# Fitting an antibody to a Cryptosporidium deacetylase

A surface that mixes exposed hydrophobic side chains with serines and charged groups poses a chemical problem: a binder has to cover the nonpolar parts while compensating any polar group that loses its water. Here that surface is a patch of helices and loops on the N-acetylglucosaminylphosphatidylinositol deacetylase of Cryptosporidium, and the binder is an antibody Fv. All structures and outcomes below are computed, and none has been measured.

Target sequence: MRLLDQYTSFCLIIAHPDDETLFFGPLINHFSNQSNISLYLLCLSNGNYYNKGYIRENELLNACRIIGIQQANIYILNNENLQDNPYIYWPSDVIIKEVYSFINKHHIECIITFDCYGISYHLNHISIYNAIKIIKEDKSLLESSNLKIILTLNTCNVFIKYLGIYSLFWLLIKRR

Starting Fv: VH: QVQLQESGAEVMKPGASVKISCKATGYTVADYFMEWMKQRPGGGLEYIGEIYQKYGSIYYNEKFKGKATFTADTSSNTAYMQLSSLTSEDSAVYYCARKLKPRFYWGQGTTLTVSS VL: DIELTQSPATLSVTPGDSVSLSCRASQSVRDNLHWYQQKSHEPPRLLIKYASTLQSGIPSRFSGSGSGTDFTLSINSVETEDFGMYFCGQTFSQTFTFGGGTKLEIK

Here is the predicted structure of the unmutated complex.
């Protein structure tokens, strides 16, 4: 991917443990083969809807180790306002505060996450997209960060047969 | 045209508190980060922290936690920094600035003198 | 916090001289090092952003170089309006930090 060759810091934002392998596995494998890339995973909940969040946290850490994300780069939140619940939208301002703090702390240049359909219309996934769209449109947040590119997964098409991994994504923003 | 007008110079006793105002014209104060900086005579700048009222986001440099408190009043388009428990170490010029990193739109500075 | 060390503390020159100011960071800031000028009783003014990019409206006699931990501001043929304080500042970390300054004064 020529567009991303100039960037070295990437953050994959997911809602729950196992989202990374179900939807972003090919992307993670691609970046894990590049020694000049720092790939971070920010998981906004521990997936505790069925009261199994501690198990799912450990499963995420093990899955990421296998597919090549360093444990030091994996962050799993347990925010009371971002609890795993397929029947609610997460508050955008809470997501924005967590994401903005993270991208500044780790000098993130590229965010990768869900599109407006949230894969299966999952409300937590759609909530992440809604918050990222607000960040995209907020000039002050963008200018106060190192963020250059936002990519979203194309929910409608996951074929990589003809165009490679990057055909799976929509470009929301590119900054100089 | 963006302008930031700070409150005037202050002379305070040790142990007191002071509130420095920063009135914005040319933009809405709630929609941008407001930075606060300290500069002692002959010294460099020290970053105190920032506030983004739109999302209730406030960050303090650890050195200034408990010393500085940021607020903003959207109706008067004014940001404030309160410094508590003043000591002679707090004597400095204090700047507010709108962040357009790495450029800043600075206020004129507020000189604070704490005399024992 | 990332410490920035500027040298020299004072630089005495005659108008027309060319000078270089140094800034060293305690850890890498990549290219997130900026140069500011401050005249008496004024807030700082941005000169050079991201190590080497000249800010709009700043004379071309100013230039910057370096990356990582070692940075240089150069002034080619100092003019009388250039005397004052010069600071480096980093915006790599969430807590911004600034150097102690270099005073450029007339000899």
């Amino acid at each position: 991917m020529r567009l991303l060759d100039q960037y070295t810091s990437f953050c994959l934002i997911i809602a729950h443990p196992d989202d990374e392998t179900l939807f972003f596995g090919p992307l993670i494998n691609h970046f894990s083969n590049q020694s000049n890339i720092s790939l971070y995973l920010l998981c906004l909940s521990n997936g505790n809807y069925y009261n199994k969040g501690y198990i799912r946290e450990n499963e995420l850490l093990n899955a990421c180790r296998i597919i090549g994300i360093q444990q030091a780069n994996i962050y799993i939140l347990n925010n009371e306002n971002l609890q795993d619940n397929p029947y609610i939208y997460w508050p955008s301002d809470v997501i924005i505060k967590e994401v903005y703090s993270f991208i500044n702390k780790h000098h993130i240049e590229c965010i990768i996450t869900f599109d407006c359909y949230g894969i299966s219309y999952h409300l937590n996934h759609i909530s992440i997209y809604n918050a990222i769209k607000i960040i995209k449109e907020d000039k002050s947040l963008l200018e106060s960060s190192n963020l250059k590119i936002i990519l979203t997964l194309n929910t409608c098409n996951v074929f990589i047969k003809y165009l490679g991994i990057y055909s799976l994504f929509w470009l929301l923003i590119k900054r100089r | 045209q963006v302008q930031l007008q700070e409150s005037g110079a202050e002379v305070m006793k040790p142990g007191a508190s002071v509130k420095i105002s920063c009135k914005a014209t040319g933009y809405t104060v709630a929609d941008y980060f407001m930075e606060w900086m300290k500069q002692r005579p002959g010294g460099g700048l020290e970053y105190i922290g920032e506030i983004y009222q739109k999302y209730g986001s406030i960050y303090y440099n650890e050195k200034f936690k408990g010393k500085a408190t940021f607020t903003a009043d959207t109706s008067s388009n004014t940001a404030y920094m309160q410094l508590s428990s003043l000591t002679s170490e707090d004597s400095a010029v204090y700047y507010c600035a709108r962040k357009l990193k790495p450029r800043f739109y600075w206020g004129q500075g507020t000189t604070l003198t704490v005399s024992s | 916090d990332i410490e920035l060390t500027q040298s020299p503390a004072t630089l005495s020159v005659t108008p027309g001289d060319s000078v270089s100011l140094s800034c060293r960071a305690s850890q890498s800031v990549r290219d997130n090092l900026h140069w500011y000028q401050q005249k008496s009783h004024e807030p700082p003014r941005l000169l050079i952003k991201y190590a080497s990019t000249l800010q709009s409206g700043i004379p071309s006699r100013f230039s910057g170089s370096g990356s990582g931990t070692d940075f240089t501001l150069s002034i080619n043929s100092v003019e009388t309006e250039d005397f004052g304080m010069y600071f480096c500042g980093q915006t790599f970390s969430q807590t911004f930090t600034f150097g102690g300054g270099t005073k450029l004064e007339i000899k």

Numbering runs sequentially along each chain. In the starting model, the heavy-chain loops gather around target Asp138, Ser140, Leu141 and Ser144, while light-chain Phe92 meets target His107. Each variant is made from, and compared with, the best design so far, called the parent sequence.

## 1. Heavy-chain Y55M and light-chain R30K

Heavy-chain Tyr55, in CDR-H2, rests against target Ile96 and Leu141. Light-chain Arg30, in CDR-L1, only grazes target Thr8, Ser9 and His107. Together the substitutions are predicted to boost binding, and both enter the parent sequence.

Met55 lies against target Ile134, Asp138 and Leu141, while Lys30 forms a hydrogen bond to Thr8 and a salt bridge with Glu109. Elsewhere, light-chain Asp31 pairs with target Arg176. Target Ser140 gains a backbone hydrogen bond with heavy-chain Asp31, but loses one with heavy-chain Phe33, along with its packing against neighboring Tyr32. A flexible methionine and a shorter cation may each fit better, but their contributions cannot be separated.

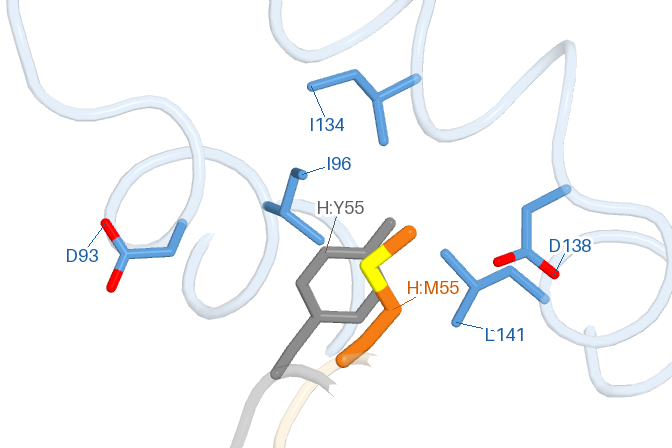
Heavy-chain Y55M, with the old side chain gray, the new one orange, and target residues including Ile96, Ile134, Asp138 and Leu141 blue. These views use one predicted model apiece and draw its polar contacts as dashes; the text counts only contacts that most of the models share.

## 2. Heavy-chain G56A

Gly56 of CDR-H2 makes glancing contact with target Lys97. Adding a methyl group is predicted to be neutral, so the parent sequence keeps glycine. Alanine finds no consistent partner on the target, which probably explains the indifference.

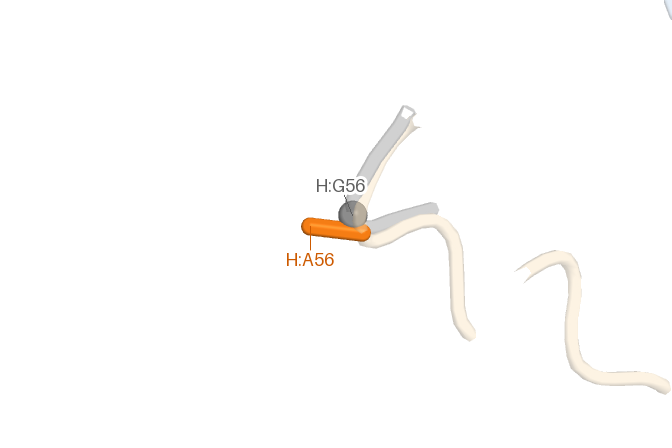
Heavy-chain G56A, with no target residue near enough to draw.

## 3. Heavy-chain L100N

In the parent sequence, Leu100 of CDR-H3 just brushes target Glu143. The substitution is predicted to be beneficial and is carried forward. Asparagine touches Glu143 equally lightly, so the contacts do not explain the gain. An amide may simply be more comfortable than leucine beside a carboxylate.

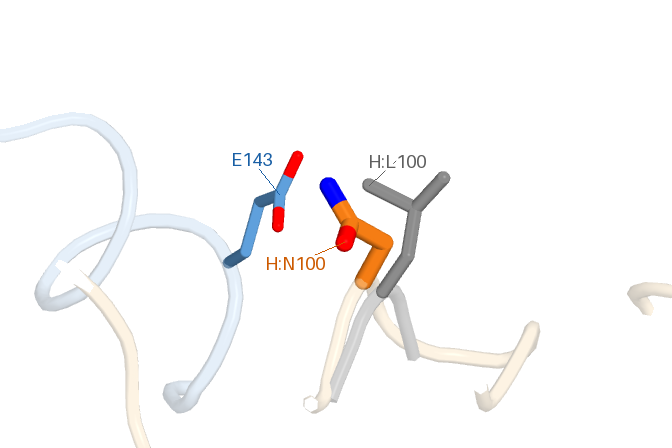
Heavy-chain L100N beside target Glu143.

## 4. Heavy-chain K99R

Lys99, also in CDR-H3, lies against target Ser144 and hydrogen-bonds to it. Arginine is predicted to diminish binding sharply, and lysine stays. The new side chain preserves the packing and the charge but loses the hydrogen bond. The likely reason is geometric: a broad, flat guanidinium group cannot always use the site of a compact ammonium group.

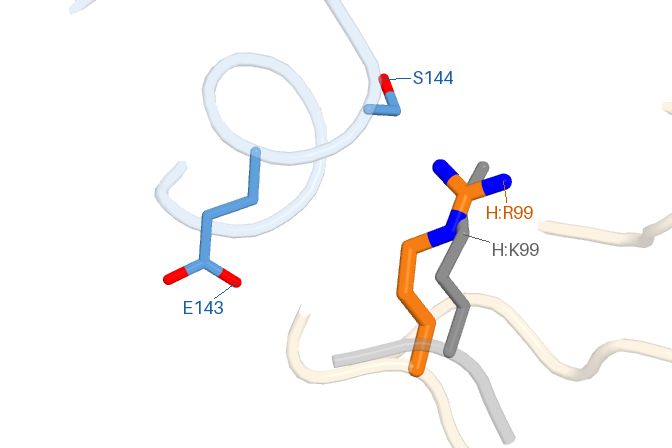
Heavy-chain K99R with target Glu143 and Ser144.

## 5. Heavy-chain F33Y and K101Y

Phe33 of CDR-H1 nestles among target Tyr100, Ser140, Leu141 and Ser144. Lys101 of CDR-H3 runs along target Glu143 and Ser144 and hydrogen-bonds to the backbone of Glu143 and Ser145. This pair is predicted to be strongly deleterious, and neither substitution is kept.

The variant cannot be placed reliably on the target, so its contacts are unknown. Burying a hydroxyl at position 33 could be costly, as could losing the lysine's hydrogen bonds, but this variant alone cannot distinguish the two.

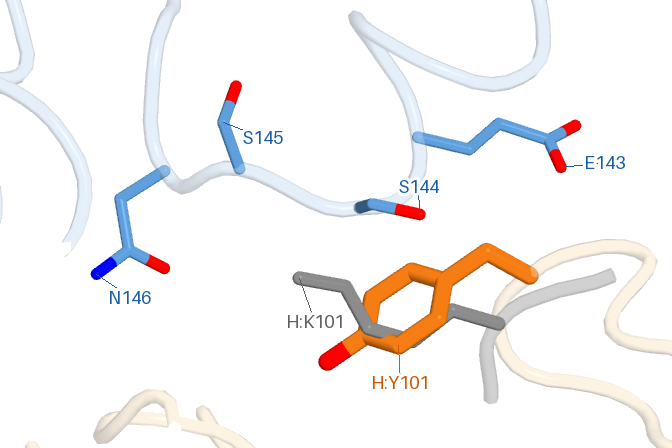
Heavy-chain K101Y overlaid on the parent pose, with target Glu143 through Asn146.

## 6. Light-chain Y50F

Tyr50 of CDR-L2 leans on target Arg176. Removing its hydroxyl leaves predicted binding about the same, and the parent sequence is unchanged. Phenylalanine maintains the contact, suggesting that the ring does the useful work, as aromatic rings often do beside arginine.

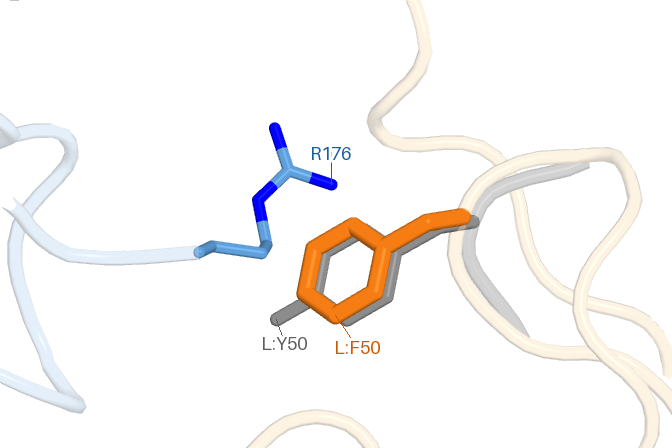
Light-chain Y50F beside target Arg176.

## 7. Light-chain Y50D

The same tyrosine against target Arg176 now becomes aspartate. A large loss of binding is predicted, so tyrosine remains. Despite its complementary charge, Asp50 makes no lasting target contact, and heavy-chain Lys101 loses its hydrogen bond to the target Glu143 backbone. Aspartate is probably too short to replace the broad surface that either aromatic ring offers.

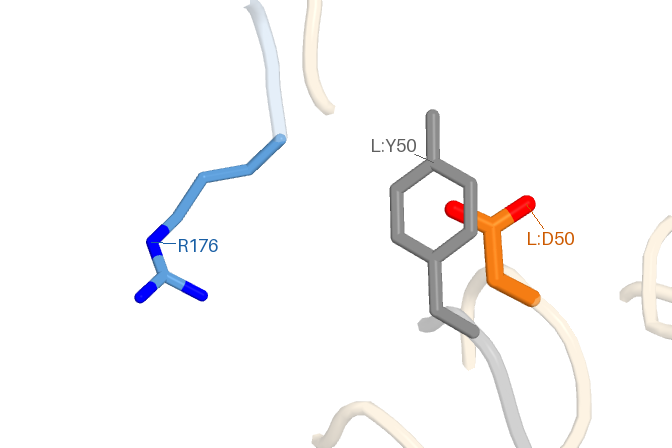
Light-chain Y50D beside target Arg176.

## 8. Heavy-chain K99W

Tryptophan replaces the lysine that packs against and hydrogen-bonds to target Ser144. It is predicted to be severely deleterious and is dropped. No dependable bound arrangement emerges. Taken with K99R, this suggests a site suited to a slender hydrogen-bond donor, with little tolerance for a bulkier group, charged or not.

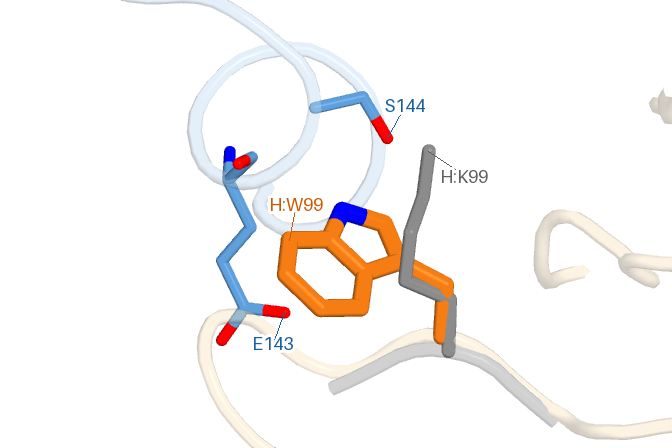
Heavy-chain K99W overlaid on the parent pose, with target Glu143 and Ser144.

## 9. Heavy-chain K99R and K101Y

Both CDR-H3 lysines change: Lys99, which engages target Ser144, and Lys101, which reaches the backbone on either side of it. The combination is predicted to diminish binding greatly, leaving the parent sequence in place. The modelled complex is too uncertain to read contacts from. Since K99R already does poorly alone, the result says little about the share of K101Y.

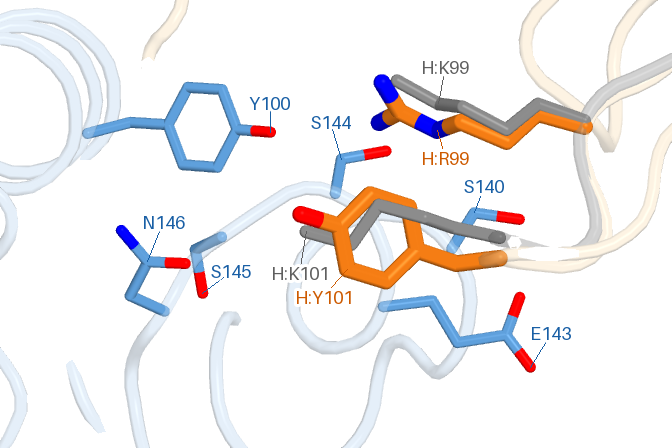
Heavy-chain K99R and K101Y overlaid on the parent pose, with target Tyr100, Ser140 and Glu143 through Asn146.

## 10. Heavy-chain K54I

Lys54 of CDR-H2 forms a salt bridge with target Asp138. With isoleucine, predicted binding falls steeply, and the lysine is retained. There is no trustworthy pose to inspect, but a branched hydrocarbon cannot pair with a carboxylate, so loss of the salt bridge is a plausible cause.

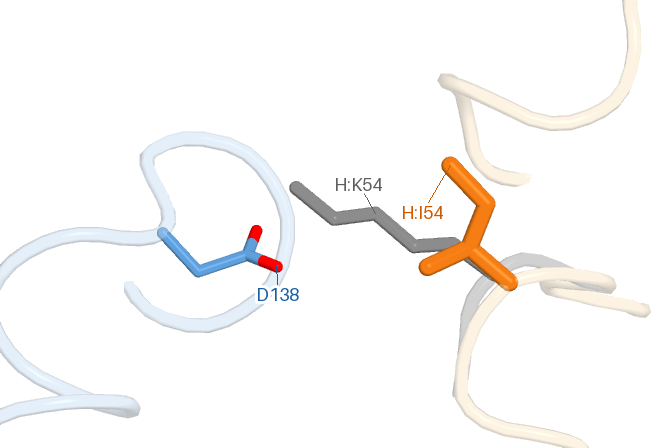
Heavy-chain K54I overlaid on the parent pose, with target Asp138.

## 11. Light-chain D31G and S93K

Asp31 of CDR-L1 is the salt-bridge partner of target Arg176, while Ser93 of CDR-L3 scarcely reaches target His107. These substitutions are predicted to be highly deleterious together and are set aside.

Lys93 now lies against His107, but Gly31 has no stable hold on the target. The added packing may fail to repay the lost ion pair, although a looser glycine-containing loop or the new positive charge could also contribute.

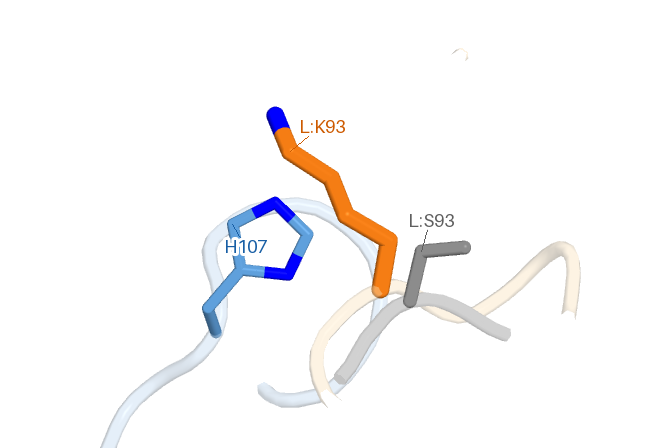
Light-chain S93K beside target His107.

## 12. Heavy-chain Y32M and light-chain F92Y

Heavy-chain Tyr32, in CDR-H1, skims target Ser140. Light-chain Phe92, in CDR-L3, sits against target His107 and makes backbone hydrogen bonds with it and Asn146. The pair is predicted to diminish binding and is not adopted.

Met32 remains peripheral. Tyr92 keeps the His107 interactions but loses the bond to Asn146, and heavy-chain Lys101 loses its bond to the target Glu143 backbone. Those losses may account for the decline, though either substitution could cause them.

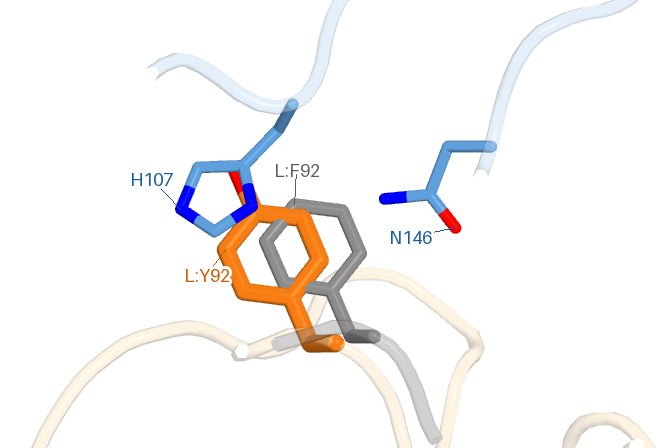
Light-chain F92Y with target His107 and Asn146.

## 13. Heavy-chain Q53A and light-chain Q94L

Heavy-chain Gln53, in CDR-H2, has no persistent target contact, whereas light-chain Gln94, in CDR-L3, rests on target Asn104. Changing both is predicted to be deleterious, so the glutamines stay.

Ala53 still lacks a partner and Leu94 still meets Asn104, so the contacts offer no explanation. Leucine may suit a polar neighbor less well, or Gln53 may help shape its loop.

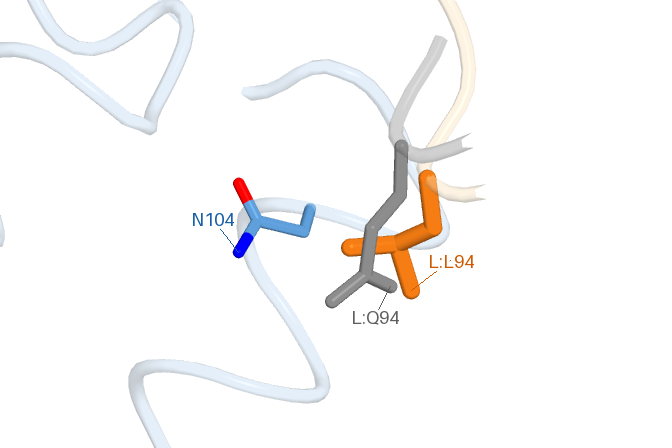
Light-chain Q94L beside target Asn104.

## 14. Heavy-chain K101Y

Lys101, the hydrogen-bond donor to the backbone of target Glu143 and Ser145, now changes alone. Tyrosine is predicted to diminish binding drastically and is not kept. The variant has no reliable bound pose. A lysine ammonium group can bridge neighboring carbonyl oxygens in a way that a rigid phenol probably cannot. This substitution could by itself explain variant 5, leaving the effect of F33Y unresolved.

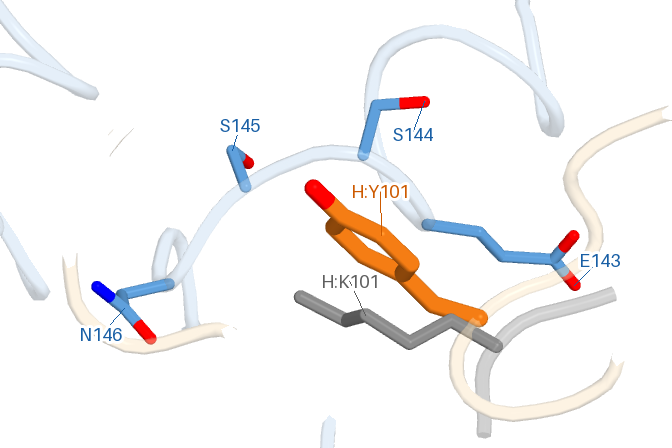
Heavy-chain K101Y with target Glu143 through Asn146.

## What the target asks of a binder

The best design is variant 3, carrying heavy-chain Y55M and L100N and light-chain R30K. It is predicted to bind far better than the starting Fv, with moderate confidence in the modelled interface.

Final Fv: VH: QVQLQESGAEVMKPGASVKISCKATGYTVADYFMEWMKQRPGGGLEYIGEIYQKMGSIYYNEKFKGKATFTADTSSNTAYMQLSSLTSEDSAVYYCARKNKPRFYWGQGTTLTVSS VL: DIELTQSPATLSVTPGDSVSLSCRASQSVKDNLHWYQQKSHEPPRLLIKYASTLQSGIPSRFSGSGSGTDFTLSINSVETEDFGMYFCGQTFSQTFTFGGGTKLEIK

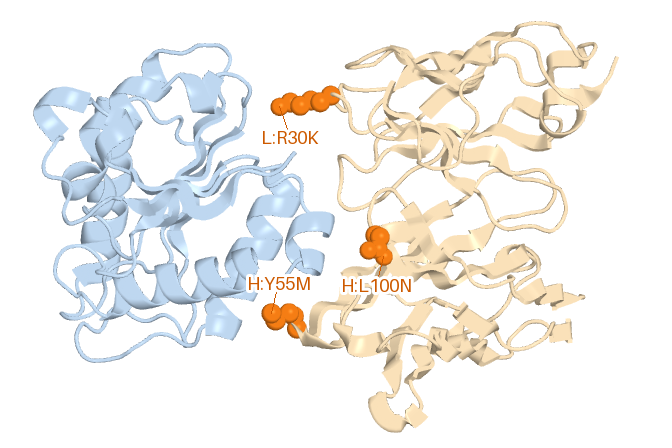
The final complex, with the target pale blue, the binder pale orange and the side chains that differ from the start as orange spheres.

The predictions favor lysine at heavy-chain positions 54, 99 and 101, facing target Asp138, Ser144 and the Glu143 and Ser145 backbone, respectively. Between the CDR-H3 lysines, asparagine is preferred to leucine. Heavy-chain Phe33, Tyr52 and Met55 cover target Leu141 with aromatic and flexible nonpolar side chains, though none is tested alone.

On the light-chain side, the predictions favor an aromatic ring at position 50 against target Arg176, with the hydroxyl optional. Paired substitutions lend less direct support to light-chain Lys30, Asp31, Phe92 and Gln94, opposite target Glu109, Arg176, His107 and Asn104, respectively.

The models argue against putting bulky or hydrophobic residues in place of those heavy-chain lysines, and against choosing by charge alone. Arginine at heavy-chain 99 preserves a charge and aspartate at light-chain 50 complements one, yet both are predicted to weaken binding greatly, probably because reach and shape matter as well.